The binder, an antibody Fv, covers a surface of a DUF4174 domain-containing protein from Cyclobacteriaceae where helices and loops present hydrophobic side chains among charged ones. All structures and binding outcomes here are predictions, and none has been checked by experiment.

Target sequence: MSFILGEKENLTLEDLRWKNRIVIYFPAKHHYPQFDLKSLEDELSERKIIFLSIPEHIQSNTAVSFDKNYLNALRENLSSSIAEGNWILIGLDGGIKLNKKGEPDWDYIFRTIDSMPMRQLEIKRIK

Starting design: VH: DVQLQESGPSLVKPSQTLSLTCSVTGDSISSGIWSWIRKFPGNRLEYMGYVDLVGKTNYNPSLKSRISITRDTSKNQYYLDLNSVTTEDTATYYCANNITEYWGQGTLVTVSA VL: DIVLTQSPATLSVTPGNSVSLSCRASQSVDFLLHWYQQKSHESPRLLIKYASIRESGIPSRFRGRGRGTRFRLSINSVETEDFGMYFCQQIEQPPLTFGGGTKLEIK

Folding the sequences together gives this model.
């Protein structure tokens, strides 16, 4: 059974619940990212991760579209006032699992996801 | 550890608005999804609705025209308002987190003239 | 709404014996089903999440299984502290409905 989200417009976090994990990055002003999403494509896809930058300076790894007012609401509620920026990991249940300053720490994100009960169930289903 | 505590009146008259507060400690409400659930006499549980990470709500359709869930992140509280109550709204009301892992102790609200 | 039907409504058991409680969903919820215990005058307590994963601190005599529309909660060697109400809840789509419950009581 294939998962298709790339054609849906004006998504919310609720639309992604139980379908995708989400990494939202709020970059520091004038900071150039030190990571390359292309090099992480397999790891992101395997774990059903959607990456989103707010503001959208870094293109997402999927063609998912969010409403601009909703993106502003995400920034207002989840962005840190810290000059270094922050990123968050949202699990399949819609809850925040990590909220850390700076750039996404992808090794840490993957290890954290791999320890989760839902991820362990996914792995058992892949034979 | 996350703790939730309901507060509000234990008696409400028919046609009035039932208003409850859930106070959350051990976590910020802005980083979670928060629910209201009620238990009727006879042990039936009803999921009432939730408020999410950005303050957006999702309500049980059976309550849609009467229910309002709001939050105040500065007080780390979220709220239930249920309008136009009848005696059929008599229940124990619980607040709970997203996956209903943590529940408040519950508060009995009786609707009676 | 997804309707959850629990059976039996009441289950009488002598402590030390084992029981199995049923929860049936009106449509598939995959493994997105939780089980709760509620004793008199207490809040519900999460026992099993995602059909089969015990919550931290829950004794191993509680076991969940199932996927899709049919789910069971087993309690091996029931203890006196286990008597009370048991509810299933689907968490796949709002409203996150509960089953009608099974009362576990002493025989």

Numbering is sequential along each chain. Binder residues are marked heavy or light, and unmarked residues are the target's. Each mutant is made from the working design, the best so far, which is initially the starting design.

The first mutant combines heavy S31I, heavy D52I and light K49S. Heavy S31 rests against target I96, while heavy D52 grazes Y70 and light K49 grazes P117. This mutant is predicted to bind far more weakly than the working design. It has no reliable placement on the target, so its contacts are unknown and the cause cannot be assigned.

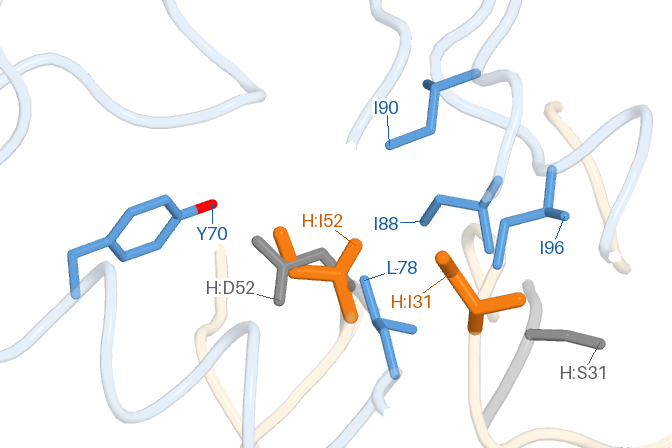
Heavy S31I and heavy D52I are overlaid on the working design's pose, with old side chains gray, new ones orange, and target Y70, L78, I90 and I96 blue. The close-ups each come from a single predicted structure, whose polar contacts are dashed; the text follows the consensus of the predictions, so the two can differ.

Heavy V54R, light D30Q and light Y50L come next. Heavy V54 lies against target Y70, A73, L74 and N77, light Y50 covers W18, P117 and M118, and light D30 has no steady partner. With these mutations, the binder is predicted to grip far worse. No dependable pose emerges; arginine may suit the largely nonpolar helical patch poorly, and leucine lacks the tyrosine's broad ring.

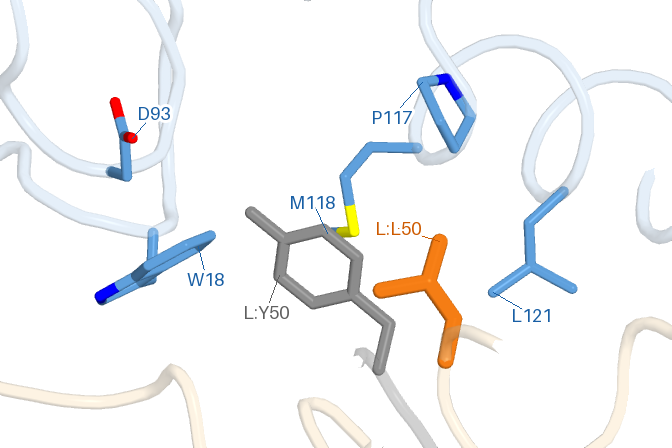
Light Y50L is shown with target W18, P117 and M118.

Heavy I99F replaces a CDR-H3 residue touching target D93, and light E92S replaces one that skims W18. The computed outcome, relative to the working design, is a loss. The phenylalanine reaches R17, W18 and D93, and the serine still skims W18, but heavy N98 loses its hydrogen bond to R17. The ring may gain packing at the expense of that neighboring polar contact.

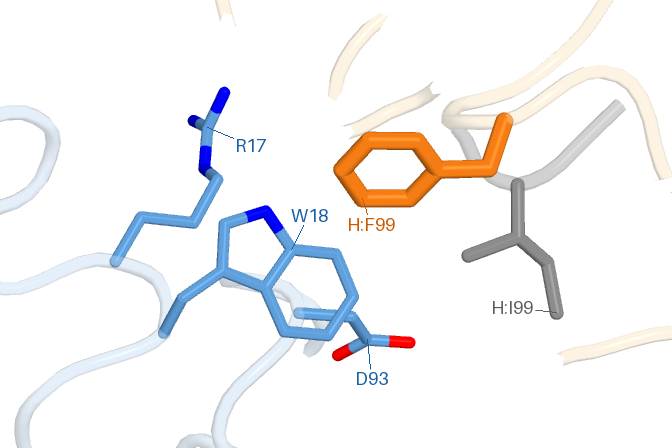
Heavy I99F is shown with target R17, W18 and D93.

Heavy D52V and light D30E alter two aspartates, the first only brushing target Y70 and the second lacking a consistent contact. Together they make predicted binding far weaker. The mutant cannot be placed with confidence, and the sparse original contacts do not explain why. Both mutants that replace heavy D52 fare badly, so it might support the shape of CDR-H2.

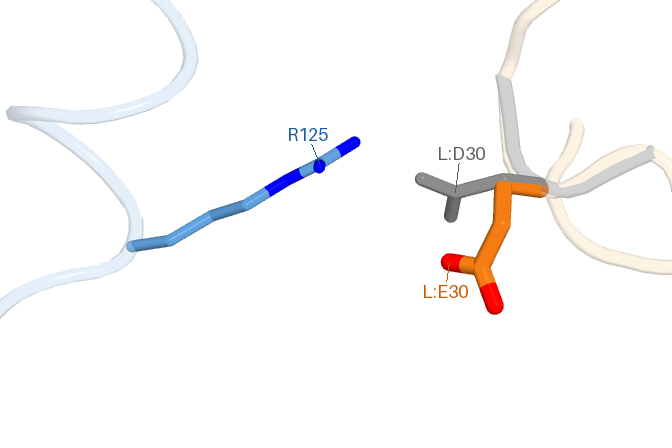
Light D30E is overlaid on the working design's pose beside target R125.

Light Y50F removes the hydroxyl from the ring covering target W18, P117 and M118, while light E92L replaces a glutamate at the edge of W18. Modelled engagement likely fades sharply. Without a trustworthy pose, a need for the hydroxyl cannot be distinguished from a penalty for the new leucine.

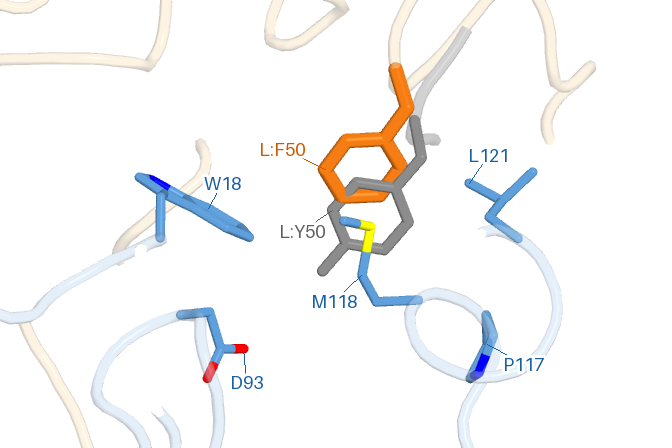
Light Y50F is shown with target W18, D93, P117 and M118.

Heavy N58D changes a hydrogen-bond partner of target E14, and light F31W enlarges a ring lying against M118, L121 and R125. As modelled, this mutant seems to bind far less strongly than the working design. Its position is unresolved, but aspartate could repel E14, and tryptophan could crowd the helix.

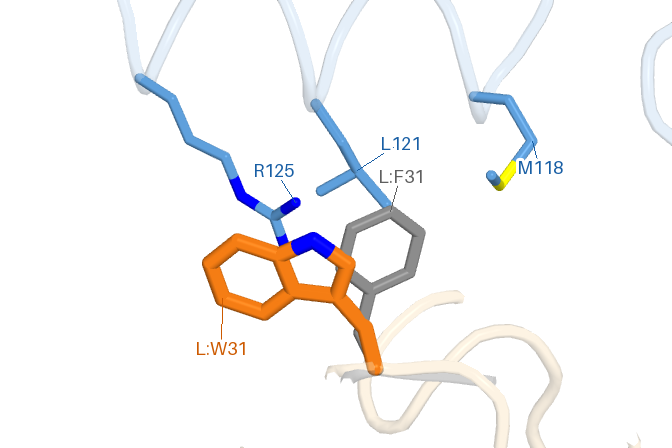
Light F31W is overlaid on the working design's pose beside target M118, L121 and R125.

Heavy S31W, heavy I33Y and heavy V54F put aromatic rings at positions that touch target I96, G94 and the Y70 helix, respectively. The mutant is expected to show much weaker binding than the working design. No convincing complex forms in the model, perhaps because these sites have too little room for large rings.

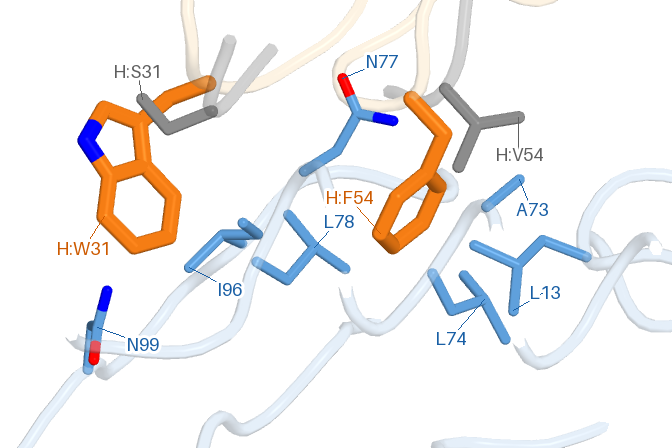
Heavy S31W and heavy V54F are overlaid on the working design's pose near target A73, L74, N77 and I96.

Heavy S30D and heavy S31K accompany light Y50W. Heavy S30 lightly touches target N77 and L78, heavy S31 meets I96, and light Y50 covers the W18 patch. With these mutations, the modelled grip is far worse. The pose is uncertain; a charge beside nonpolar I96 or an oversized ring beside W18 could each contribute.

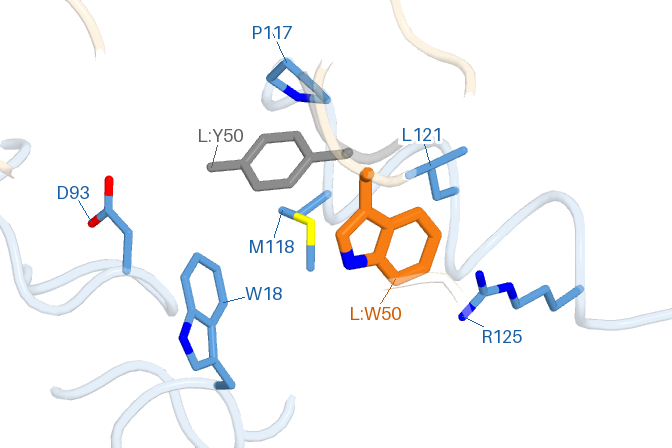
Light Y50W is overlaid on the working design's pose near target W18, P117 and M118.

Heavy L53E puts an acid where leucine contacts target I96, and light Y50V shortens the side chain over W18, P117 and M118. Against the working design, the predicted outcome is a large loss. New contacts cannot be read reliably, though burying a carboxylate and giving up aromatic packing are both plausible costs.

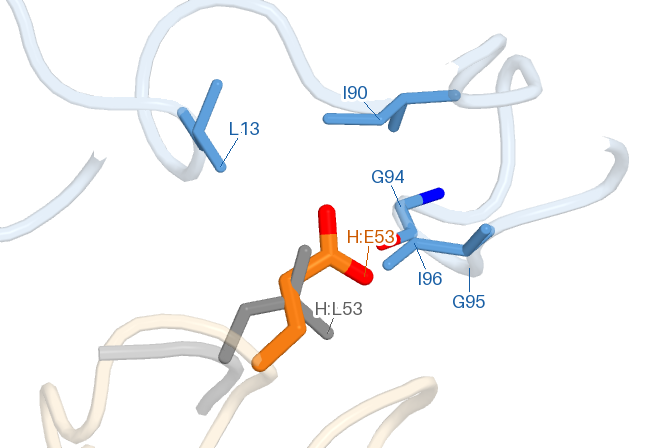
Heavy L53E is overlaid on the working design's pose near target L13, I90 and I96.

Heavy V54L, light D30E and light Y50L change, respectively, the valine on the target's Y70 helix, an unpartnered aspartate and the tyrosine against W18. They make computed binding much weaker, with no settled pose. Every mutant that replaces light Y50 has fared very poorly, suggesting that tyrosine fits this patch specifically, although it is never changed alone.

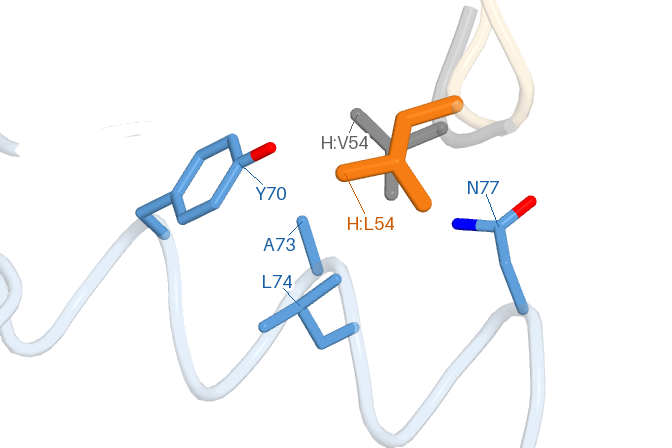
Heavy V54L is shown with target Y70, A73, L74 and N77.

Heavy Y50M replaces a tyrosine hydrogen-bonded to target E14, and light L32Q replaces a leucine nestled against W18 and M118. Predicted engagement likely falls steeply. The model offers no firm arrangement, but methionine cannot reproduce the hydroxyl's bond, and a polar amide probably suits the hydrophobic patch less well.

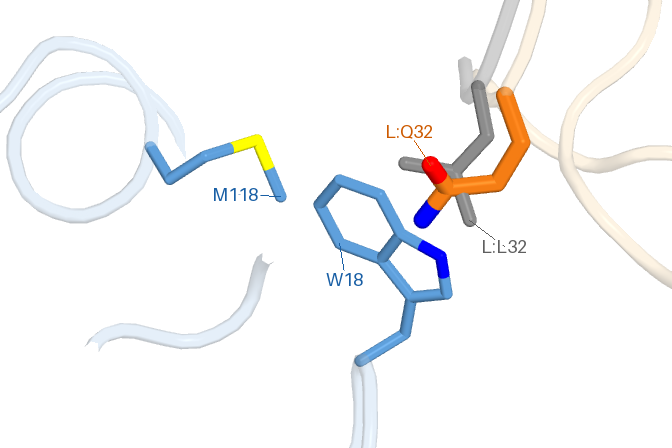
Light L32Q is overlaid on the working design's pose beside target W18 and M118.

Light I91K and light L96I both lie in CDR-L3. Light I91 holds target W18 through packing and a backbone hydrogen bond, whereas light L96 just reaches R17. It seems that the modelled mutant binds much less strongly than the working design, which remains the starting sequence. Its contacts are undetermined; lysine may be unfavorable against W18 and near the positive R17.

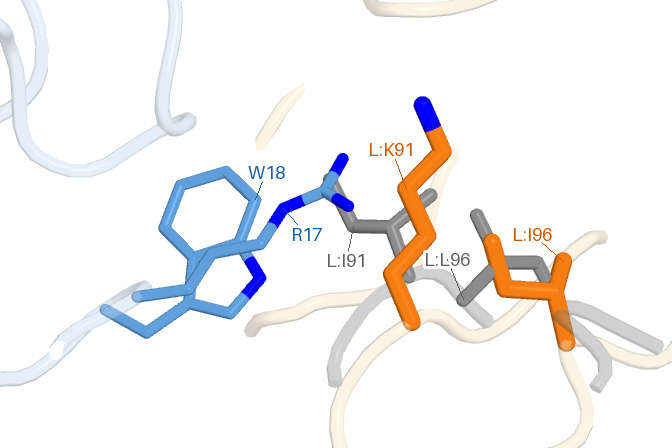
Light I91K and light L96I are overlaid on the working design's pose beside target R17 and W18.

Heavy V54I, heavy N98D and heavy I99P are made together. The valine lies against target Y70, A73, L74 and N77, the asparagine hydrogen-bonds to R17 and the D93 backbone, and the isoleucine touches D93. This mutant is predicted to bind more strongly than the working design, and all three mutations are carried forward. Heavy I54 keeps the valine's partners. Heavy D98 gives up the D93 bond but forms a salt bridge and a backbone hydrogen bond with R17, while heavy P99 meets W18 and D93. Elsewhere, heavy S31 gains a backbone-to-backbone hydrogen bond with I96, and heavy L53 reaches I90. Charge pairing and a proline-stiffened loop may seat the heavy chain better, though no single mutation can be credited.

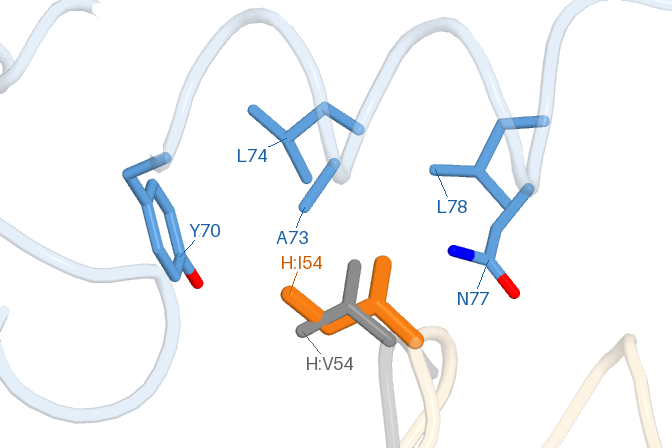
Heavy V54I is shown with target Y70, A73, L74, N77 and L78.

Heavy L53I is paired with light F31L. In the working design, the leucine contacts target I90 and I96, and the phenylalanine contacts M118 and R125. With these mutations, the binder is predicted to grip better, and both are kept. Heavy I53 retains I90 and I96 and adds L13 and L78, while light L31 only grazes L121 and R125, and heavy I54 loses A73. Isoleucine's branching may fill the hydrophobic pocket well enough to outweigh the lost contacts, but the two mutations are not tested separately.

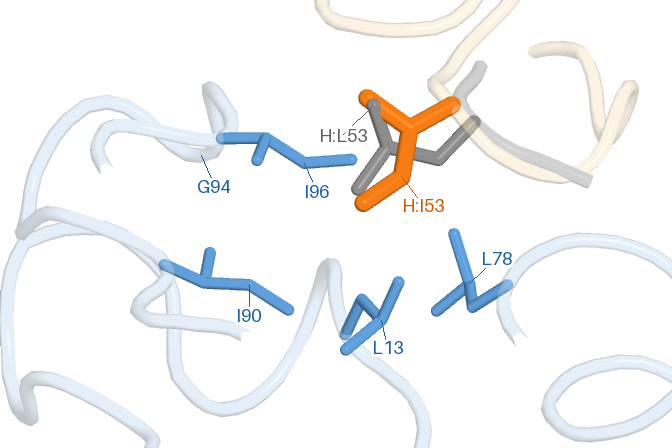
Heavy L53I is shown with target L13, L78, I90 and I96.

The best design overall carries heavy L53I, heavy V54I, heavy N98D, heavy I99P and light F31L. It is predicted to bind far better than the starting design, through a confidently modelled interface.

Final design: VH: DVQLQESGPSLVKPSQTLSLTCSVTGDSISSGIWSWIRKFPGNRLEYMGYVDIIGKTNYNPSLKSRISITRDTSKNQYYLDLNSVTTEDTATYYCANDPTEYWGQGTLVTVSA VL: DIVLTQSPATLSVTPGNSVSLSCRASQSVDLLLHWYQQKSHESPRLLIKYASIRESGIPSRFRGRGRGTRFRLSINSVETEDFGMYFCQQIEQPPLTFGGGTKLEIK

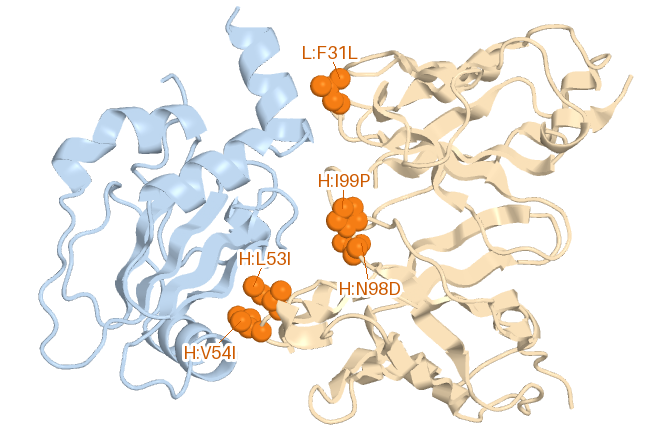
The whole final complex is shown with the target pale blue, the binder pale orange and side chains that differ from the start as orange spheres.

For this target, the predictions favor branched aliphatic side chains in CDR-H2, with heavy I53 among L13, L78, I90 and I96, and heavy I54 on the Y70 helix. In CDR-H3 they favor an acid at heavy 98 facing R17, followed by a compact proline. Target W18 is best surrounded by that proline, light L32, light Y50 and light I91. Small heavy S31 against I96, heavy I33 against G94 and neutral heavy N58 bonded to E14 extend the interface, and light D30 forms a salt bridge with R125 in the final model. An aromatic ring at light 31 appears dispensable.

The predictions disfavor replacing light Y50 or heavy D52, placing charges against the hydrophobic patches, setting an acid opposite E14, and adding large rings at heavy 31, 33, 54 or 99. Because every mutant carries several mutations, each of these preferences remains an inference.